# Fitting a helical minibinder to RPC12/RpoP

An aspartate sat in the middle of the modelled binding site, on a loop between two strand arginines and next door to a tyrosine. That mix of charge and aromatic surface belonged to the target, DNA-directed RNA polymerase subunit RPC12/RpoP from Rhizobium. Facing it was a three-helix minibinder of 87 residues.

Target sequence: MPEIHPFKRLRSWTLRTAQDQGQILVVRCDYCRVTYRYLPVDLLELCGDLTLDKVLDRFRCNRCGKKHYLNLKLHFPHGSEYGSLPVRRLKEVRTVAVPIWSEDVLR

Starting binder: HKKIKFFKKFLKLLKKNIRINKNAYRDAINEGESDEEIFKYKYKIKYHKEIFKETKRHLKLAKGSNKKKEYKKAKKLYKYSLKLLRN

Computed backbone of the complex, before any changes:
């Protein structure tokens, strides 16, 4: 049986490591042929310090909703990219109340 | 015939996935991506083609005897094809 691609560095890197190394996260959907870029600081706020393979598991493509065609790589921005490279930014994290009920008797 | 429908659907999915990875391979070359990224797509194309050939063989065998056994083998290939799409 064929093995999955042997380059598994996503498991050895964390969001913290990516931030410390000045990297940004580049997520491409091979099905839709679209690319989204994220900053480690935003993803740290959203989901905490995870290995990059676990971070990828939290994504779905915004166009098709699929997970199967998503690929993650790291990119070190060049000076010329500052001010021009599009990135998605985290504006807000909303929380919702989830009620938990139990059965009891009238007292 | 649920089993025949599975084989037909899986073969169609495999052809689609080969096309998707060929497009991604071309995009990676045209965009000057690293050798690692180009190799990743080359690898995915190769193994999806092999899975396609294996699945066709299991379909032929499933039309004879051992239908359940060949269907089980094809389902294993399906699981591997899904893992192969991600990095």
């Amino acid at each position: 049986m064929p093995e999955i691609h042997p380059f598994k560095r996503l498991r050895s890197w964390t969001l913290r490591t990516a931030q410390d190394q000045g990297q940004i996260l580049v997520v491409r959907c091979d099905y839709c042929r679209v690319t989204y870029r994220y900053l480690p600081v935003d993803l740290l706020e959203l989901c905490g310090d995870l290995t990059l393979d676990k971070v990828l598991d939290r994504f779905r493509c915004n166009r098709c909703g699929k997970k199967h065609y998503l690929n993650l790589k790291l990119h070190f921005p060049h000076g010329s990219e500052y001010g021009s490279l599009p990135v998605r930014r985290l504006k807000e994290v909303r929380t919702v109340a989830v009620p938990i009920w139990s059965e009891d008797v009238l007292r | 015939h649920k089993k025949i429908k599975f084989f037909k659907k899986f073969l169609k999915l495999l052809k689609k996935n080969i096309r998707i990875n060929k497009n991604a391979y071309r995009d990676a070359i045209n965009e000057g991506e690293s050798d690692e990224e180009i190799f990743k797509y080359k690898y995915k194309i190769k193994y999806h083609k092999e899975i396609f050939k294996e699945t066709k063989r299991h379909l032929k065998l499933a039309k004879g005897s051992n239908k359940k056994k060949e269907y089980k083998k094809a389902k294993k290939l399906y699981k591997y094809s899904l893992k192969l799409l991600r990095n």

Every structure and binding outcome here came from computation, and none from experiment.

The binder's first helix lay across that aspartate, target D30, and reached target R28, Y31, R33 and Y69. The second and third helices met the target's N-terminal stretch and the region from K67 to K73. A script chose the replacements, and each variant was built on and compared with the best design so far, called the reference. Replacements always refer to the binder.

## The third helix and the tyrosine patch

The first variant, A74V in helix 3, improved predicted binding. Neither alanine nor valine kept steady contact with the target. Elsewhere, binder I51 settled against target M1, while binder E36 and F39 left target F7 and binder Y43 left target H5. The larger side chain may have shifted how the helices sat, but the contacts offered no clear explanation. This variant became the reference.

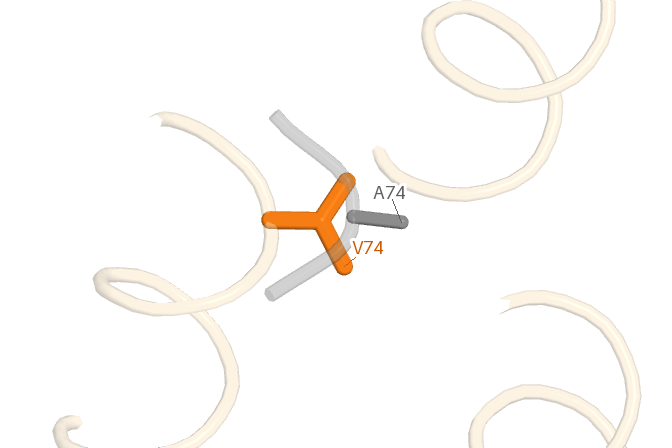
A74V, with the old side chain in gray and the new in orange; target residues, blue in the close-ups, were too distant to draw here. Throughout, dashed lines are the polar contacts of just the one model drawn; the text goes by what most predictions agree on, which may be fewer bonds.

Combining I20L in helix 1 with F39D in helix 2 reduced predicted binding. Isoleucine had rested on target D30, Y31 and Y69. Leucine, which branches farther from the backbone, kept only the tyrosines, and binder A24 also lost touch with target D30. At position 39, aspartate gave up the phenylalanine's contact with target P6. Either loss of packing could have been responsible.

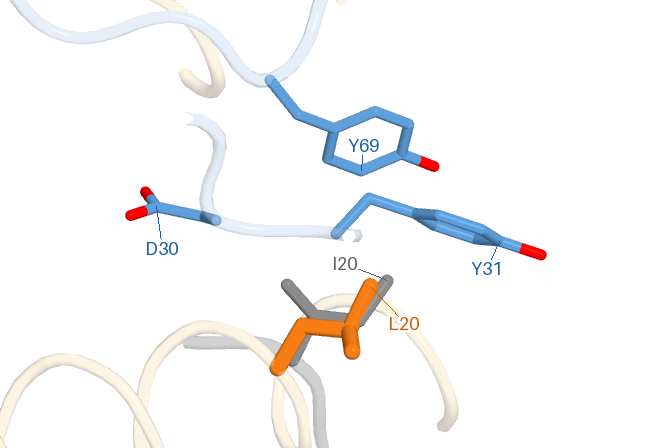
I20L beside target D30, Y31 and Y69.

## The binder's C-terminal end

With N87Q, at the binder's last residue, predicted binding was essentially unchanged. Both amides lay against target F7, so the extra methylene seemed to matter little, even though binder K44 gained a salt bridge to target D30. The reference kept its asparagine.

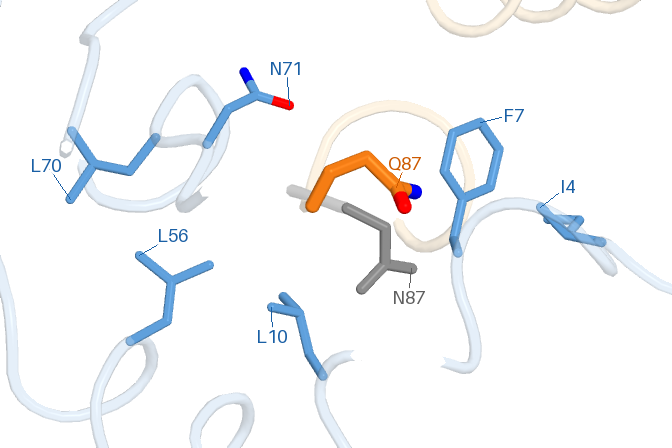
N87Q among target I4, F7, L10, L56, L70 and N71.

Pairing K9R with N87Q also left predicted binding about where it was. Position 9, in helix 1, had no lasting target contact with either basic side chain. Q87 touched target N71 as well as F7, to no evident benefit, and neither replacement was retained.

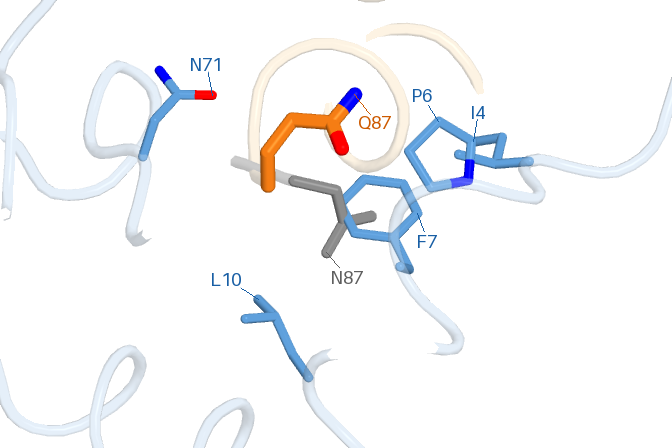
N87Q with target I4, P6, F7, L10 and N71.

L85W, near the end of helix 3, reduced predicted binding. Leucine had nestled against target H68 and Y69, whereas tryptophan only grazed H68. Binder I51 and L77 both came away from target M1, and hydrogen bonding to target N71 passed from binder K44 to K40 and Y41. The bulky indole probably could not occupy the leucine's place and disturbed the wider fit.

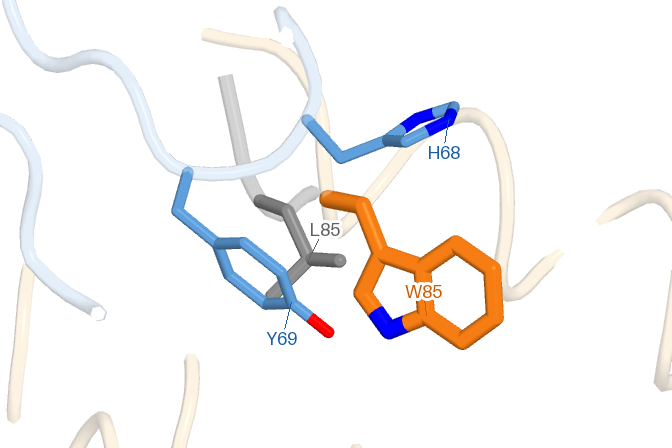
L85W next to target H68 and Y69.

## The arginine pair

Predicted binding held roughly steady with N23V in helix 1. Valine leaned on target R33 just as asparagine had, suggesting that this contact did not require an amide. The reference stayed as it was.

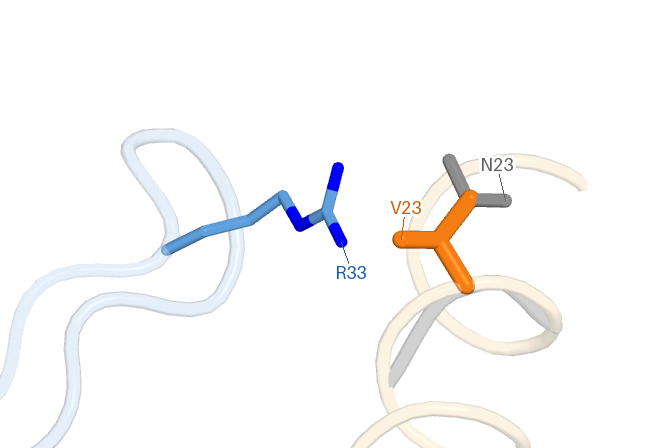
N23V alongside target R33.

One helical turn along, D27Q sharply reduced predicted binding. The aspartate had formed salt bridges with both target R28 and R33, and with glutamine the binder could not be placed reliably. A neutral amide can accept hydrogen bonds but cannot offset two positive charges, which made the missing carboxylate a likely cause.

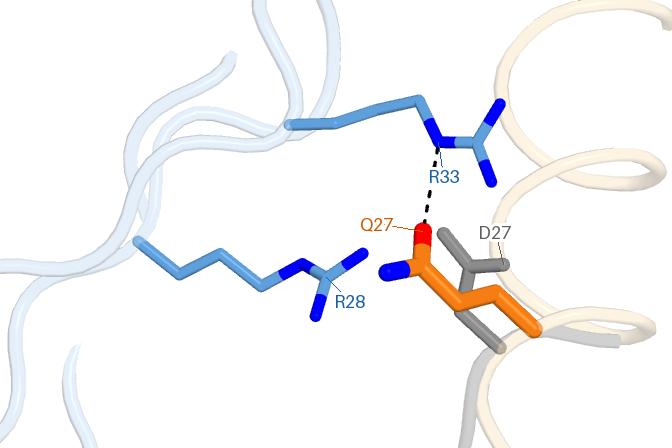
D27Q with target R28 and R33.

## Polar and nonpolar contacts on helices 1 and 3

The helix 3 pair Y80K and R86Q made little difference to predicted binding and was not kept. Lysine lost the tyrosine's packing against target M1 and I4 and its hydrogen bond to the backbone of target P2. Binder L77 left target M1 too.

At position 86, glutamine gave up the salt bridge to target D57 but stayed against target H68, added packing on target L56, and hydrogen-bonded to the backbone of target L56 and K67. Its own backbone also bonded to that of target H68. These gains may have balanced the losses, although neither replacement was tested alone.

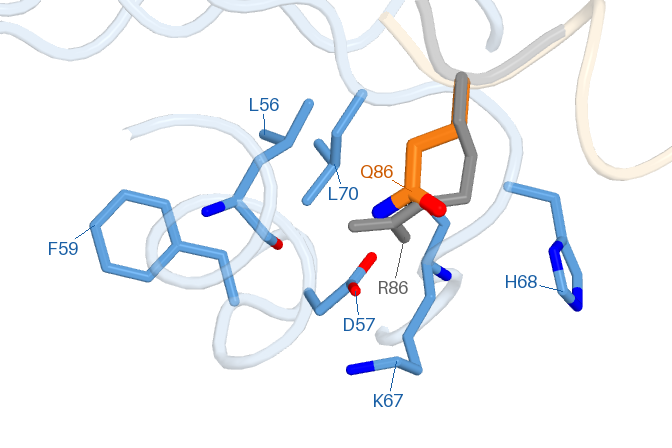
R86Q among target L56, D57, F59, K67, H68 and L70.

I20W brought a large reduction in predicted binding. Where isoleucine had fitted against target D30, Y31 and Y69, tryptophan yielded no trustworthy model of the complex. Its double ring was probably too large for this central spot.

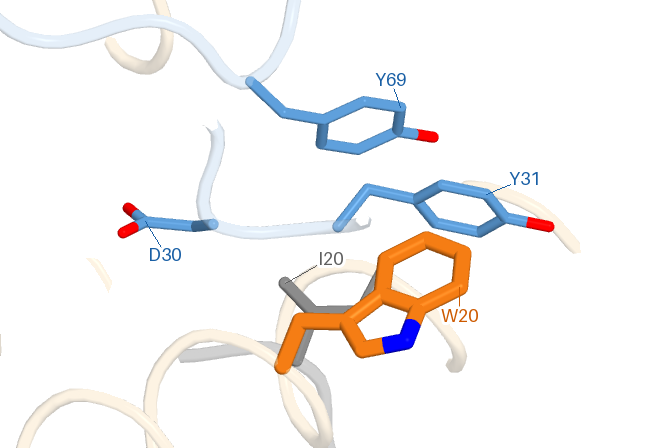
I20W with target D30, Y31 and Y69.

Predicted binding also fell steeply with R86L, which left the binder's position uncertain. Arginine had paired with target D57 and lain against target H68. Since the earlier glutamine variant had managed without that salt bridge, charge alone seemed an incomplete explanation. More plausibly, the site favored a side chain able to donate hydrogen bonds, as arginine and glutamine can and leucine cannot.

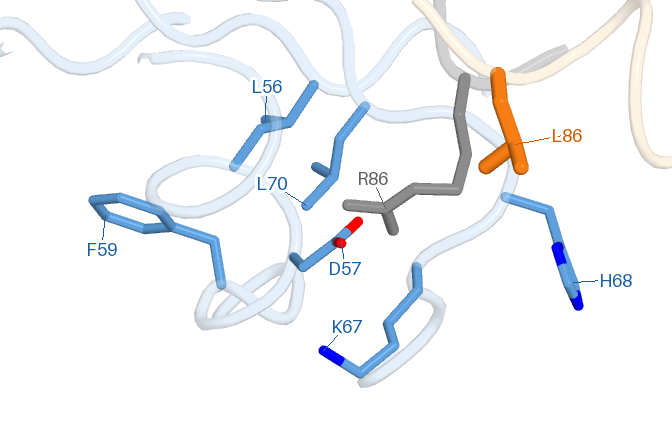
R86L near target L56, D57, K67 and H68.

D27E greatly reduced predicted binding. Glutamate still formed salt bridges with target R28 and R33, while hydrogen bonding to target N71 moved from binder K44 to K40 and Y41. These contacts did not explain so large a drop, though the longer side chain may have nudged the binder out of position. Taken with D27Q, the result suggested that both charge and length mattered.

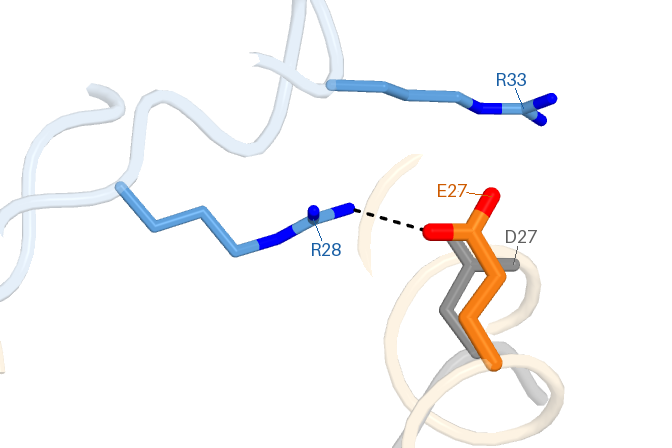
D27E facing target R28 and R33.

## The face of helix 2

With K44W, predicted binding was heavily reduced. Lysine had lain along target F7 and hydrogen-bonded to target N71, and no dependable arrangement emerged for the variant. A broad, rigid ring was presumably a poor substitute for a flexible chain with a charged tip.

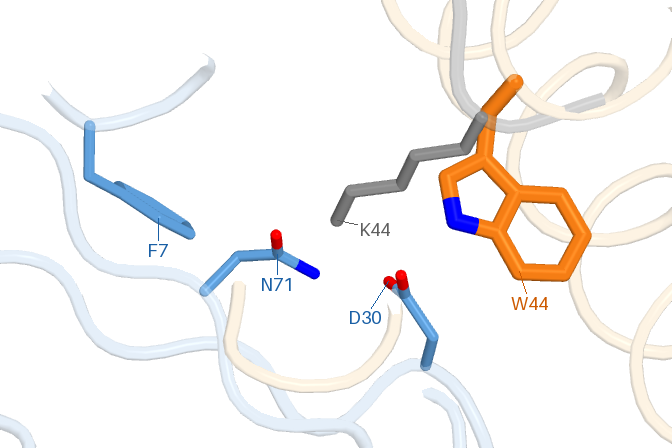
K44W near target F7, D30 and N71.

Y41E and K44H together also cut predicted binding severely, and the complex could not be modelled with confidence. In the reference, Y41 had both touched and hydrogen-bonded to target D30. Glutamate there could have repelled that aspartate, and histidine may have been too short to replace the lysine's contacts with target F7 and N71. The two effects could not be separated.

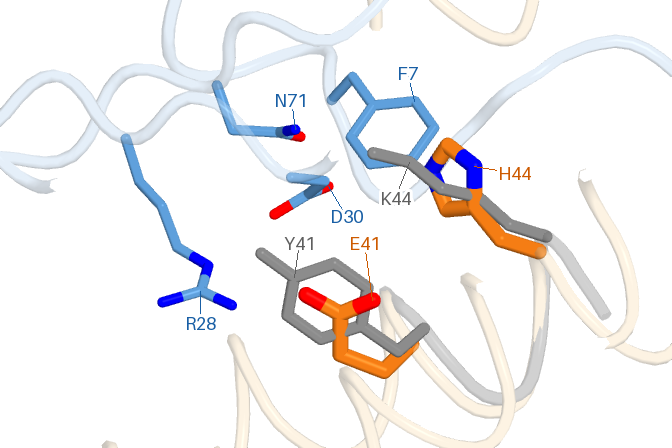
Y41E and K44H laid onto the earlier design's pose, with target F7, R28, D30 and N71.

For K40I with Y47M, predicted binding was about the same, and the reference stood. Position 40 traded target F7 for P6, and position 47 traded target P2 for M1. Binder L77 lost target M1, and binder Y80 lost target I4. The target's N-terminal stretch seemed to accept more than one arrangement of nonpolar contacts.

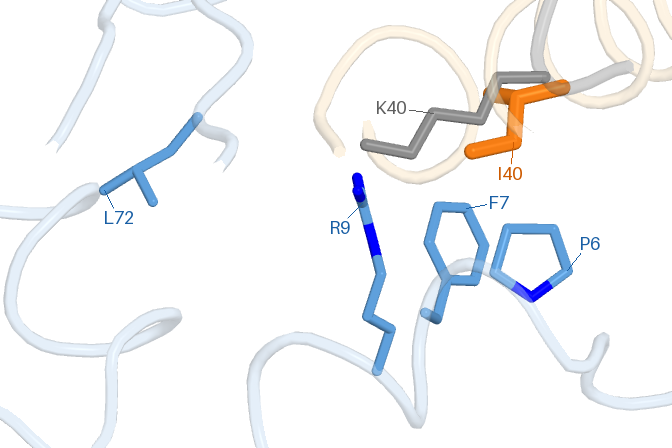
K40I beside target P6, F7, R9 and L72.

## Around the target's aspartate

N23Q and A24G, neighbors in helix 1, improved predicted binding. Glutamine kept the contact with target R33, while glycine lost the alanine's contact with target D30 and only brushed target R28. Around them, binder K44 formed a salt bridge with target D30, binder Y41 hydrogen-bonded to target R28, and binder K16 to target Y31.

Glycine usually costs a helix some stability, but removing a methyl group may have given these polar groups room to meet. Neither replacement could be credited alone, and both joined A74V in the reference.

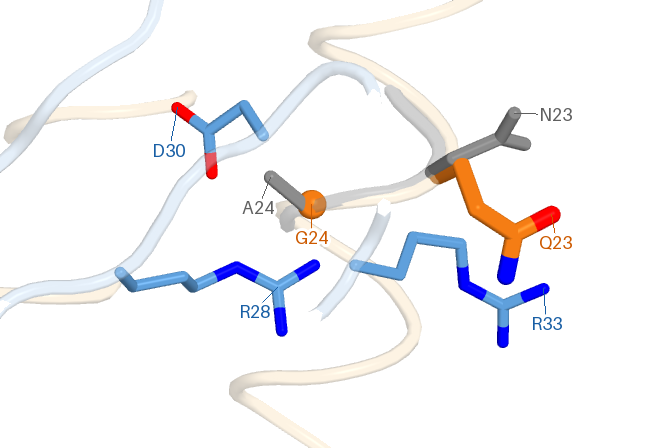
N23Q and A24G with target R28, D30 and R33.

## The target's N-terminus and tyrosines

Predicted binding improved with I51M in helix 2 plus N87Q. Methionine stayed on target M1, which binder Y47 now touched as well. Residue 87 exchanged a backbone hydrogen bond with target L70 for packing against target I4 and P6. Binder K16 and K44 lost their hydrogen bonds to target Y31 and N71, respectively, and binder Y43 left target P6.

Fuller coverage of the target's N-terminus may have outweighed those losses. N87Q had been neutral earlier, so the gain could have come from methionine, the pairing or the changed background. Both replacements were carried forward.

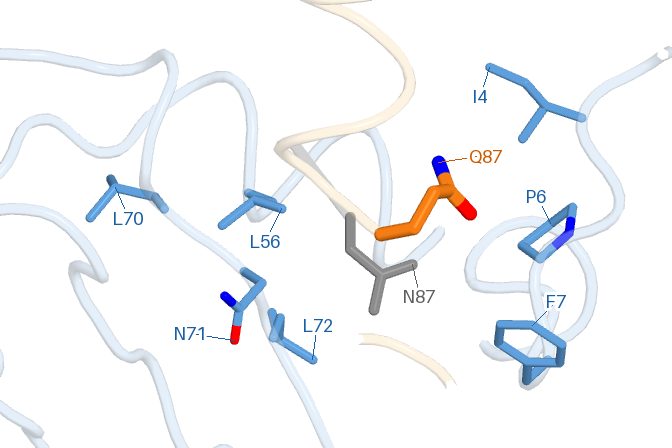
N87Q surrounded by target I4, P6, F7, L56, L70, N71 and L72.

The variant carrying Y80V and L85H had reduced predicted binding. Tyrosine had covered target M1, P2 and I4 and hydrogen-bonded to the P2 backbone, and the short valine kept none of this. Histidine retained the leucine's contact with target Y69 and added target H68. Meanwhile, binder Q87 left target I4, binder K44 lost its salt bridge to target D30, and binder K16 came near the like-charged target K66. Losing the ring may have contributed, but Y80K had been tolerated in another pairing, so the cause remained open.

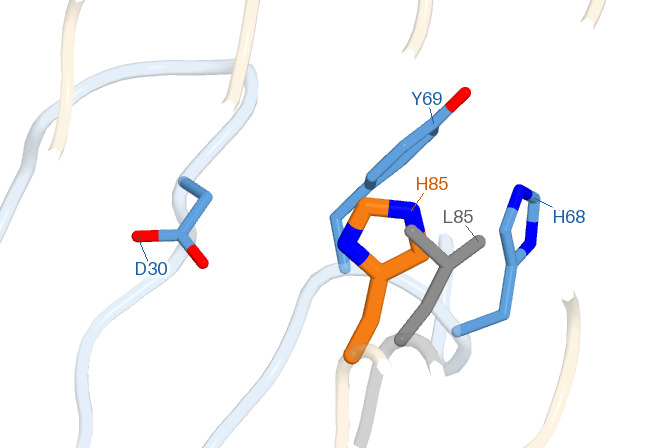
L85H with target D30, H68 and Y69.

K16D with I20L strongly reduced predicted binding. Aspartate lost the lysine's packing against target Y31, and leucine again reached both target tyrosines but missed D30. Binder N17 lost its hydrogen bond and packing with target Y69, and the salt bridge from binder K44 to target D30 disappeared. Helix 1 appeared to have loosened, though each replacement's share was unknown.

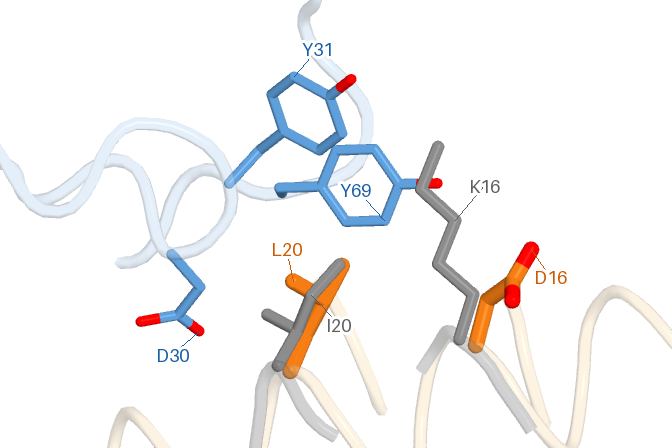
I20L and K16D beside target D30, Y31 and Y69.

## The interface as a whole

The best design carried N23Q, A24G, I51M, A74V and N87Q. Its predicted binding was greatly improved over the start, and its interface was modelled with confidence.

Final binder: HKKIKFFKKFLKLLKKNIRINKQGYRDAINEGESDEEIFKYKYKIKYHKEMFKETKRHLKLAKGSNKKKEYKKVKKLYKYSLKLLRQ

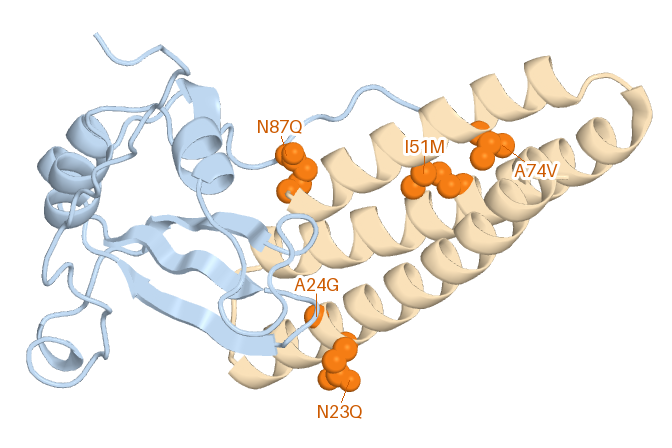
The final complex, with the target in pale blue, the binder in pale orange and side chains that differ from the start as orange spheres.

The predictions favored a closely fitted center on the binder: aspartate at 27 for target R28 and R33, isoleucine at 20 for target D30, Y31 and Y69, and tyrosine at 41 with lysine at 44 as polar partners for target D30. Glutamine at 23 with glycine at 24 suited that arrangement. On helix 3, they favored leucine at 85 against target Y69, a long hydrogen-bond donor at 86, and valine at 74, away from direct contact. The target's N-terminus was more accommodating, and was finally covered by binder Y47, M51, L77, Y80, K83, L84 and Q87.

The predictions argued against tryptophan at binder positions 20, 44 and 85, leucine at 86, and a longer side chain at 27, even one with the same charge. Variants with a new acid at 16, 39 or 41 also fared poorly, though each carried a second replacement.